Designing a nanobody against a helix-turn-helix transcriptional regulator

The target is a helix-turn-helix transcriptional regulator from an unclassified Polynucleobacter.

Target sequence: MTIKSRNVTSEELQGYKRPKAVCAQYPISPASLWRKVKNGSFPKPVKLSEGITAFKILDLAEWEKDPLNYKAKP

Starting nanobody, numbered sequentially along the chain: QVQLVESGGGLVQAGDSLRLSCAASGLTYNIAAMGWFRQAPGREREFVASILWLTGVAYGTDSVKGRFAISRDNAKNTMYLQMNSLKPEDTAVYYCAARTLSSTGREYQYWGQGTQVTVSS

This is the structural model for those sequences.
């Protein structure tokens, strides 16, 4: 129950994280982040609206489970 | 150098609550996940709950779901375990563990020394 969605944190209520938040949490340059996206070692982002690109939380969670061996799905 | 320091354990009555903390040092910007494990005398160490560090996505073993809540504070590099409705079978040493972005698989490489939780009936 308390680990489930009914008592979730603000991050669990967000379906997405912006690239800036990812880079801030793991100080990684934007260039390195987009290189990892391009070569499939990081999740592909989605476009939420004009000018807004973000990563799905569920995709980021899959990456976090094993970052060194992560392979993005087409 | 890496240190994980647990705190918040103690002796309580069945039905009480406790909040455990685990402060991590030496892992700033490198934590992939942190977790809580417990070991009762004569038993193998068992998984209790874990949290993915970037996303905050949490997992927990079935016996604690609905009673325990895991959380983290990225700014303080600290993980918490809120334990409610404690039962005598929750009695154990509770260990904090961490794995980093450079860890292979889901194995935890860093461990604290543990904090005792004792729940009397």
């Amino acid at each position: 129950m308390t680990i489930k969605s009914r008592n979730v944190t603000s991050e669990e209520l967000q379906g997405y994280k912006r690239p800036k938040a990812v880079c801030a949490q793991y100080p990684i340059s934007p260039a390195s982040l987009w290189r990892k996206v391009k070569n499939g070692s990081f999740p592909k982002p989605v476009k939420l609206s004009e000018g807004i690109t973000a990563f799905k939380i569920l995709d980021l969670a899959e990456w976090e489970k094993d970052p060194l061996n992560y392979k993005a799905k087409p | 150098q890496v240190q994980l320091v647990e705190s918040g354990g103690g002796l309580v009555q069945a039905g009480d609550s406790l909040r455990l903390s685990c402060a991590a040092s030496g892992l700033t910007y490198n934590i992939a996940a942190m977790g809580w494990f417990r070991q009762a005398p004569g038993r193998e160490r068992e998984f209790v709950a874990s949290i993915l560090w970037l996303t905050g996505v949490a997992y927990g073993t079935d016996s604690v779901k609905g009673r325990f809540a895991i959380s983290r504070d990225n700014a303080k590099n600290t993980m918490y375990l809120q334990m409610n409705s404690l039962k005598p079978e929750d009695t154990a040493v509770y260990y904090c563990a961490a794995r980093t972005l450079s860890s292979t698989g889901r194995e935890y490489q860093y461990w604290g020394q543990g904090t005792q939780v004792t729940v009397s009936s």

All structures and effects described here come from computation, not from experiment.

1. What does L52V+R99H, in CDR2 and CDR3, do to the starting nanobody? Prediction: The modelled interaction gets weaker. Neither the start nor the mutant has a reliable position on the target, so contacts cannot explain the difference. The start remains the best design so far.

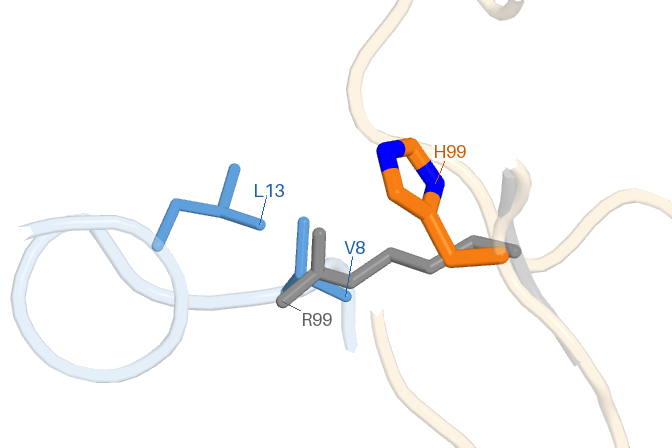
R99H near target V8 and L13, with the old binder overlaid on the new pose, the old side chain gray, the new one orange and target residues blue. In every panel, a dashed line is a polar contact in that particular model; the description keeps to bonds found in a majority of the models.

2. What if the start receives W53S+T104N instead? Prediction: Predicted binding is much stronger, and a well-defined complex appears. In CDR2, S53 hydrogen-bonds through its backbone to E64 on a target helix, while N104 in CDR3 only grazes target L68 and N69. Removing the bulky tryptophan may let CDR2 approach the helix, although neither change is tested alone. Both are carried forward.

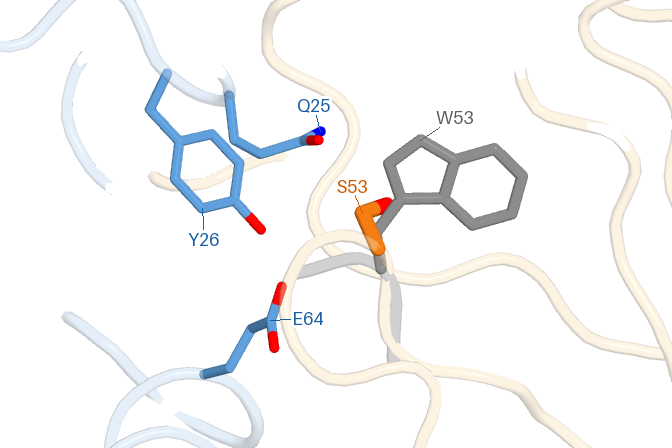
W53S with target Q25, Y26 and E64.

3. How does the binder respond to Y29F+L52V, which removes a hydroxyl in CDR1 and shortens a side chain in CDR2? Prediction: The pair is predicted to be strongly deleterious. Before the changes, Y29 rests against target P27, and L52 against target A61 and E64. Afterwards, the binder cannot be placed reliably. Valine may be too short to reach the helix, but the missing hydroxyl could also matter.

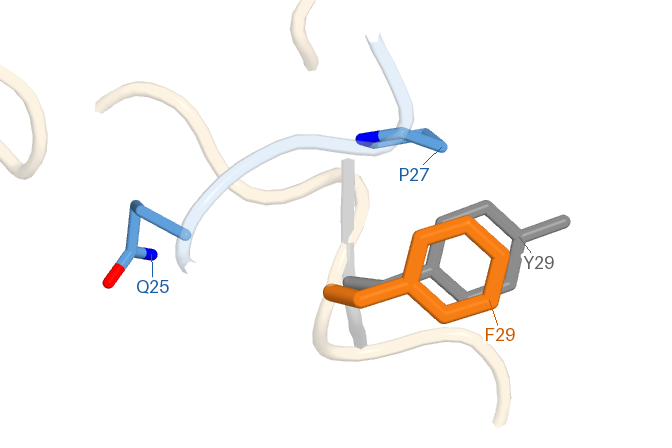
Y29F overlaid on the earlier design's pose, beside target Q25 and P27.

4. What happens with L52E+S102Y? Prediction: The modelled interaction gets much weaker, and no clear binding mode remains. Glutamate brings a negative charge to where L52 meets target A61 and E64, so repulsion is plausible. In CDR3, a large ring replaces a serine that only brushes target L68, and it may not fit.

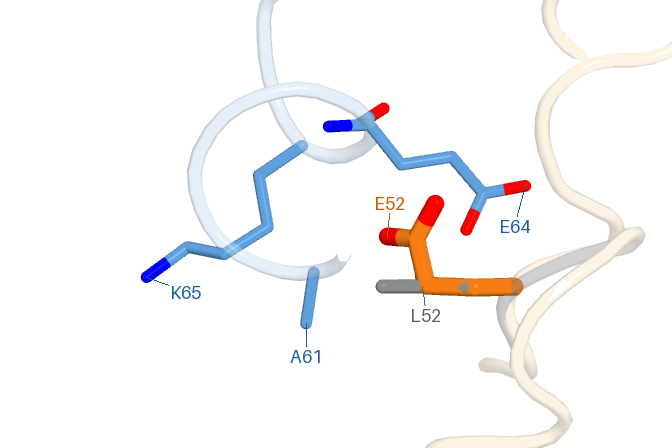
L52E overlaid on the earlier design's pose, with target A61, E64 and K65.

5. What comes of enlarging two small residues with A32H+G105K? Prediction: Predicted binding is far weaker. In the best design so far, A32 in CDR1 lightly touches target Y26 and E64, and the backbone of G105 in CDR3 hydrogen-bonds to target D66. The mutant has no dependable placement, perhaps because histidine crowds the interface or because CDR3 is reshaped.

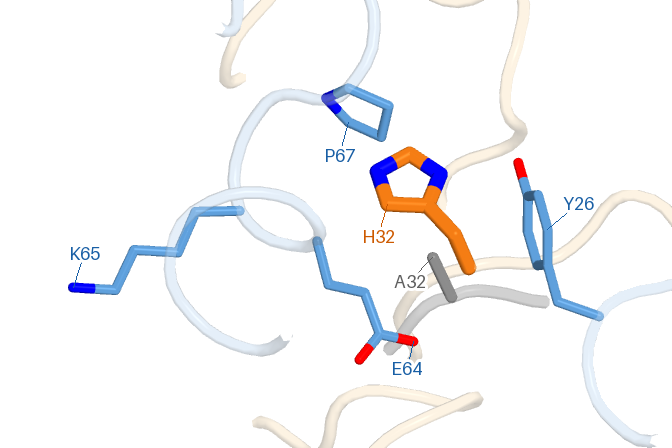
A32H with target Y26, E64, K65 and P67.

6. How does S53V+L101Y fare? Prediction: It is predicted to be deleterious. V53 keeps the backbone hydrogen bond to target E64 and adds contact with target Q25. In CDR3, Y101 lies against target Y26, W63 and P67, as leucine does, and also reaches P27. Meanwhile, binder L54 trades target Y26 for K17, W63 and E64. The contacts do not clearly explain the decline, and touching more residues need not mean fitting better.

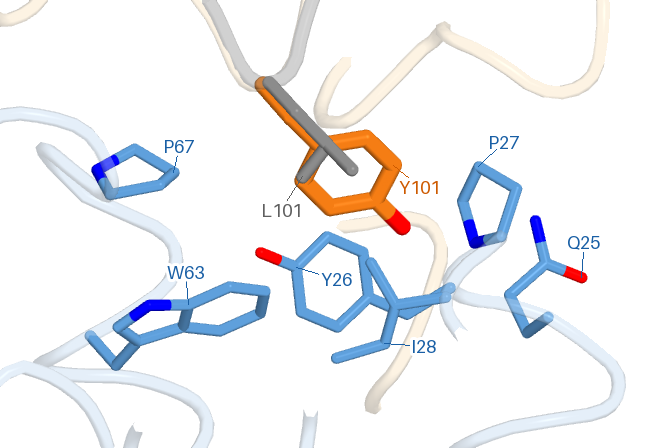
L101Y among target Y26, P27, W63 and P67.

7. What does Y29N+G105E do across CDR1 and CDR3? Prediction: The modelled interaction gets much stronger. N29 keeps the contact with target P27, and binder N30 joins it. Position 105 exchanges its backbone hydrogen bond to target D66 for one to the backbone of target K65, and also lies against that lysine. Binder N104 gains contact with target D66, while binder R99 loses its hydrogen bond to the K65 backbone. An acidic residue may suit the nearby lysine, but the credit belongs to the pair, and both changes are kept.

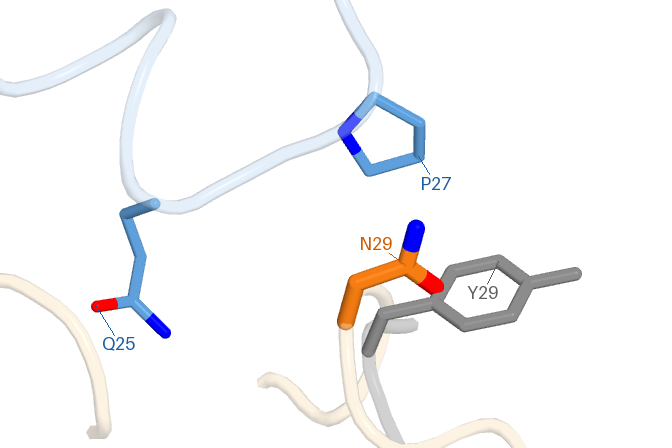
Y29N beside target Q25 and P27.

8. What follows when V57D+S103K adds a charge to both CDR2 and CDR3? Prediction: The effect is predicted to be highly deleterious, leaving the complex poorly defined. V57 sits against target A61, whose methyl group offers aspartate no polar partner. S103 skims target K65, D66 and P67, where lysine could be crowded or repelled by K65. Either change could be responsible.

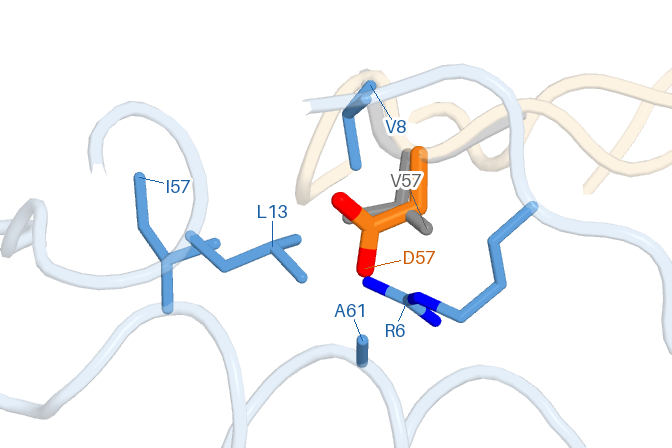
V57D overlaid on the earlier design's pose, with target residues including I57 and A61.

9. What about N29V on its own? Prediction: Predicted binding is much weaker. The binder shifts, V29 only grazes target Q25 and Y26, and both position 29 and binder N30 lose their hold on target P27. Since tyrosine and asparagine at 29 both reach that proline, valine's branching close to the backbone may disturb the shape of CDR1.

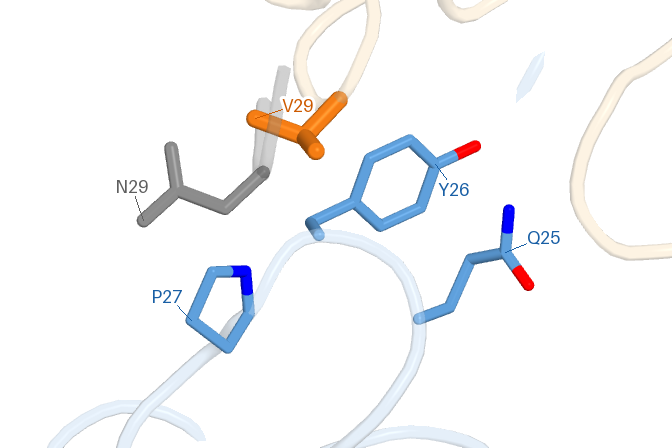
N29V with target Q25, Y26 and P27.

10. Where does L54R+E105P lead? Prediction: The modelled interaction gets far weaker, with no convincing arrangement of the two proteins. L54 in CDR2 normally nestles among target V22, Q25, Y26 and L60, with its backbone hydrogen-bonded to target E64. This largely nonpolar patch probably suits arginine poorly. Proline at 105 also restricts CDR3 and may disrupt the backbone pairing with target K65.

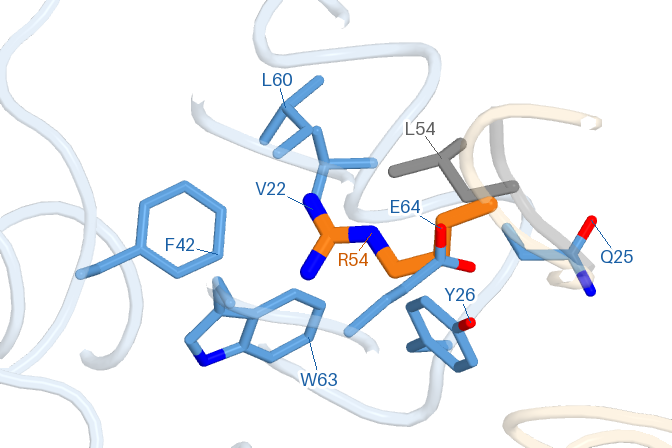
L54R overlaid on the earlier design's pose, among target V22, Q25, Y26, L60 and E64.

11. What if neighbouring CDR2 residues change together, as in L54P+T55V? Prediction: This mutant is predicted to be strongly deleterious, and its placement becomes uncertain. Both original residues hydrogen-bond to target E64 through their backbones. T55 also bonds to it through its side chain, while touching target I57, L60 and A61. Proline lacks the backbone NH and valine lacks the hydroxyl, so the pair probably deprives that glutamate of donors.

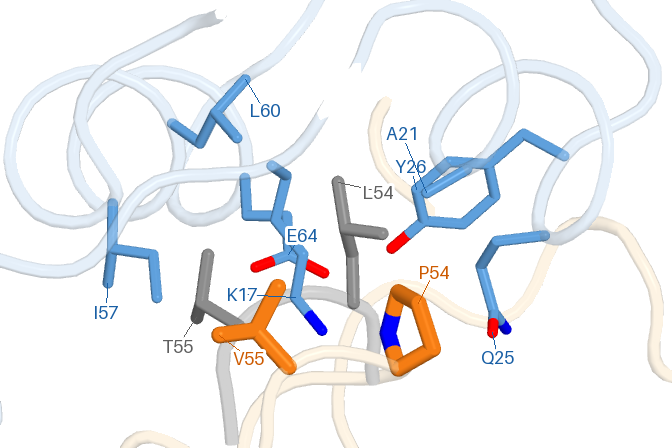
L54P+T55V overlaid on the earlier design's pose, with target Q25, Y26, I57, L60 and E64.

12. How does a longer polar side chain, S53Q, affect CDR2? Prediction: The change is predicted to be beneficial. The backbone hydrogen bond to target E64 persists as the binder shifts. Binder L52 gains contact with target K65 and binder T55 settles against target E64, while binder L54 leaves target L60. Glutamine gains no contact of its own, so the benefit may come from reseating the loop. Q53 joins the best design so far.

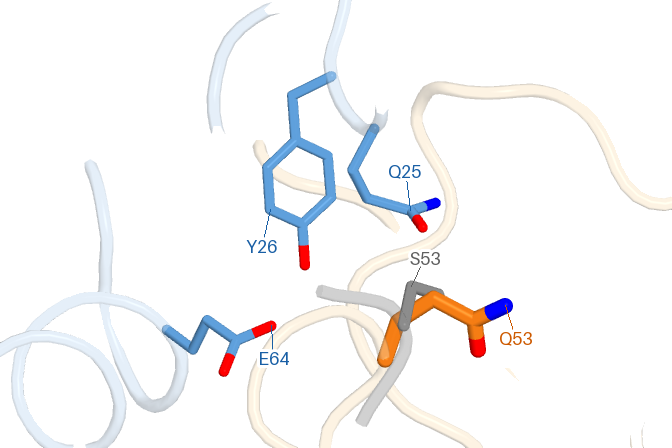
S53Q with target Q25, Y26 and E64.

13. What is the effect of N30R+L101S? Prediction: Predicted binding is far weaker, and the binder finds no reliable position. N30 ordinarily touches target P27, while L101 fits among target Y26, P27, W63 and P67. A small, polar serine would probably leave those rings poorly covered, though arginine in CDR1 may contribute to the loss.

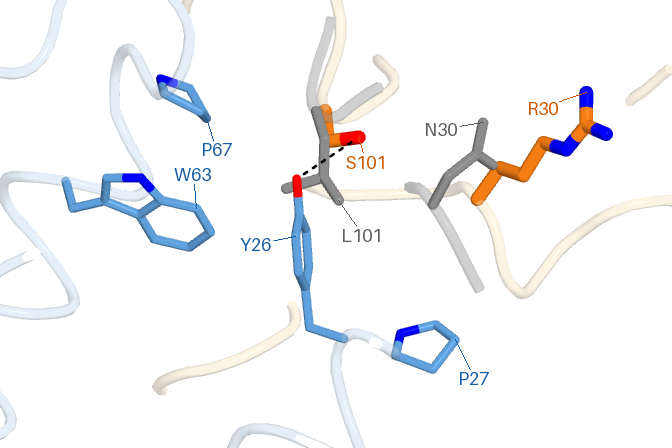
N30R+L101S with target Y26, P27, W63 and P67.

14. What happens when Y59E replaces a CDR2 ring with an acid? Prediction: The modelled interaction gets weaker. Tyrosine lies against target K65, whereas glutamate forms a salt bridge with it. Elsewhere, binder N29 loses contact with target P27, and binder T55 fits less closely against target E64. The charge pair may not repay the lost packing and the cost of drawing charged groups out of water.

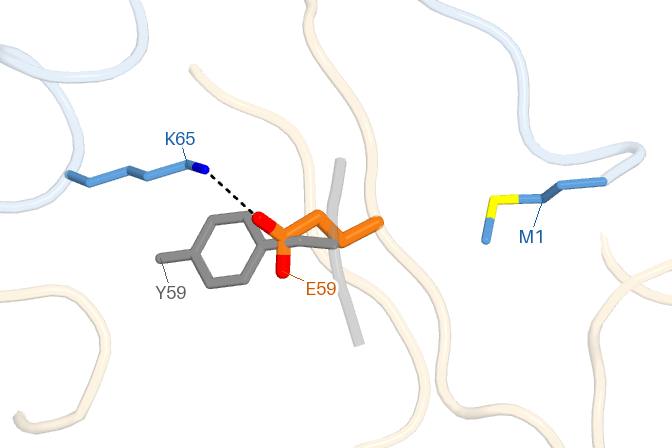
Y59E with target M1 and K65.

15. How does G56N+E105D compare with the best design so far? Prediction: Predicted binding is weaker. Position 56 in CDR2 has no lasting target contact with either residue. E105 by now simply rests against target K65, and the shorter D105 replaces that contact with a hydrogen bond between their backbones. Packing of binder N29 against target P27 and binder T55 against target E64 is also lost. Shorter reach at 105 or reduced flexibility at 56 could be the cause.

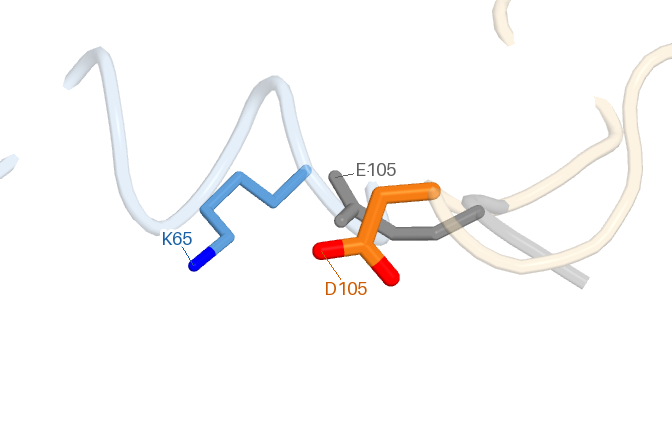
E105D beside target K65.

16. What should we expect from A58S+N104R? Prediction: The pair is predicted to be deleterious. Position 58 in CDR2 makes no consistent target contact before or after. N104 sits against target D66, whereas R104 only brushes target K65, D66 and N69, forming no salt bridge. Binder R99 regains its hydrogen bond to the K65 backbone, but binder T55 loses packing against target E64. Arginine may be too long to sit closely here.

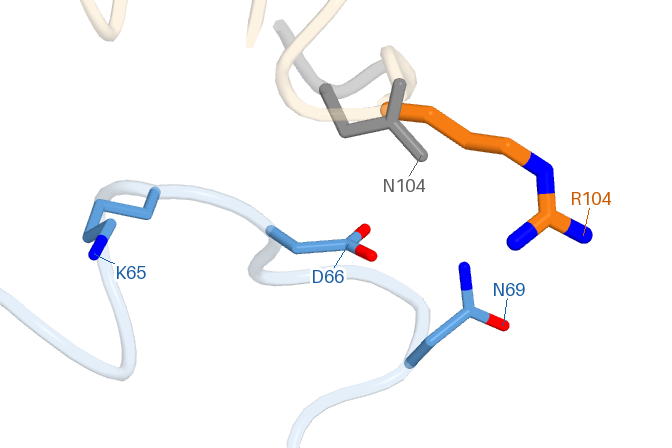
N104R with target K65, D66 and N69.

17. What if one residue grows and another shrinks, as in A32F+Q53A? Prediction: The modelled interaction gets much weaker, and the binding mode is unresolved. A32 lies just within reach of target Y26 and E64, so a phenyl ring may crowd them. Alanine at 53 could in principle keep the backbone hydrogen bond to E64, but might seat CDR2 differently.

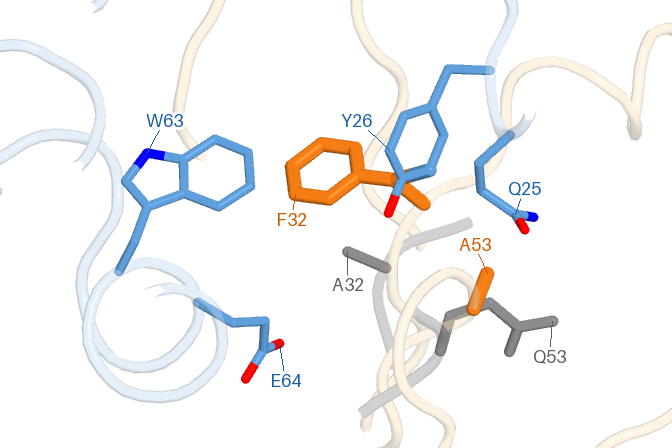
A32F+Q53A with target Q25, Y26, W63 and E64.

18. How does CDR3 take R99D+S102M? Prediction: Predicted binding is much weaker, with no trustworthy placement. R99 hydrogen-bonds to the backbone of target E64 and leans on target K65. Aspartate is shorter, cannot donate that bond through its side chain, and brings a like charge toward E64. S102 only grazes target L68, making R99D the likelier cause, though it is not tested alone.

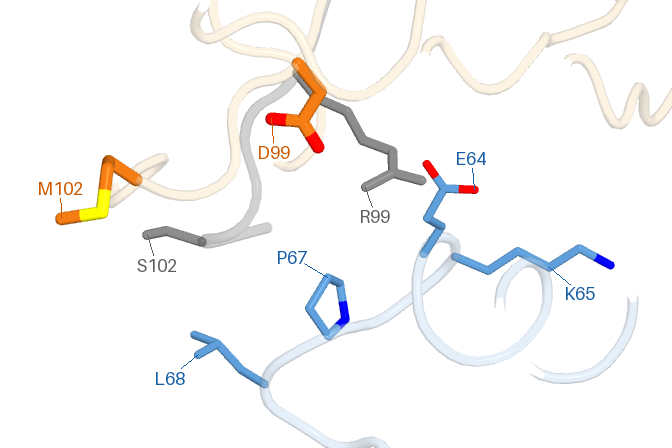
R99D+S102M overlaid on the earlier design's pose, with target E64, K65, P67 and L68.

19. What do the chemically similar replacements in Y59F+L101V produce? Prediction: Together they are predicted to be strongly deleterious, and the complex loses its definition. Phenylalanine removes the hydroxyl from the ring beside target K65. Valine shortens the side chain that spans target Y26, P27, W63 and P67. Reach may matter as much as hydrophobicity at 101, but the two effects cannot be separated.

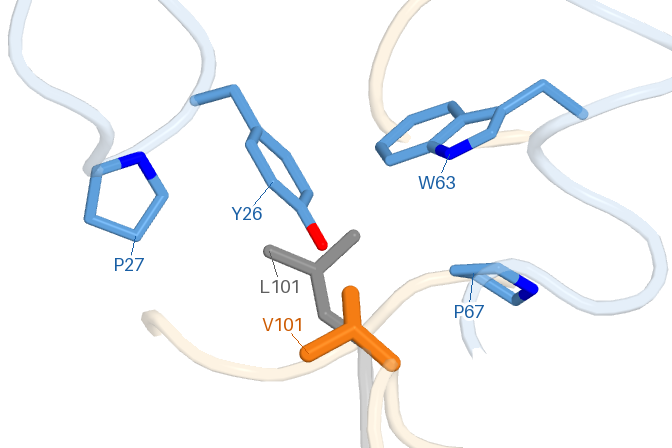
L101V with target Y26, P27, W63 and P67.

The best design overall is mutant 12, which carries Y29N+W53Q+T104N+G105E relative to the start and has far stronger predicted binding.

Its sequence: QVQLVESGGGLVQAGDSLRLSCAASGLTNNIAAMGWFRQAPGREREFVASILQLTGVAYGTDSVKGRFAISRDNAKNTMYLQMNSLKPEDTAVYYCAARTLSSNEREYQYWGQGTQVTVSS

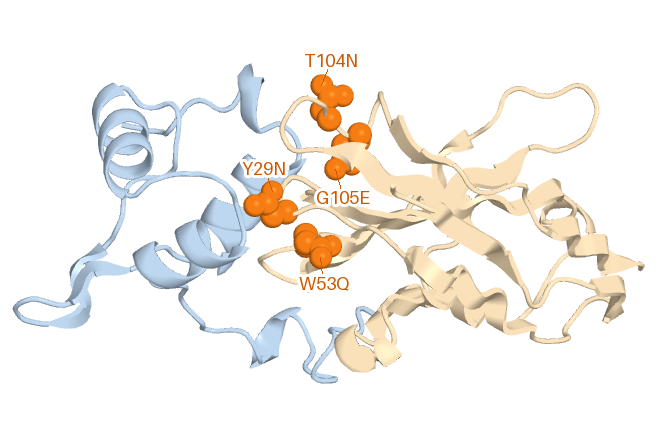
The whole final complex, with the target pale blue, the binder pale orange and side chains that differ from the start as orange spheres.

What, then, does this target want from a binder? The predictions favor a CDR2 that surrounds target E64 with hydrogen bonds from the backbone of binder residues 53 to 55 and the hydroxyl of T55. Glutamine is preferred to serine at 53. Around them, the binder's nonpolar L52, L54 and V57 cover helical surface that includes target V22 and A61.

In CDR3, the predictions favor leucine at 101 against target Y26, P27, W63 and P67, arginine at 99 to reach the target backbone, and asparagine at 104 beside target D66. Target K65 is best served by packing from binder L52, Y59, R99 and E105. In CDR1, asparagines at 29 and 30 hold target P27.

The predictions disfavor valine at binder position 29 and trading the ring at 59 for a salt bridge. Less certainly, because the changes come in pairs, they disfavor bulk at 32, charge at 52, 54 or 57, proline at 54 or 105, an acid at 99, and shorter side chains at 52 or 101.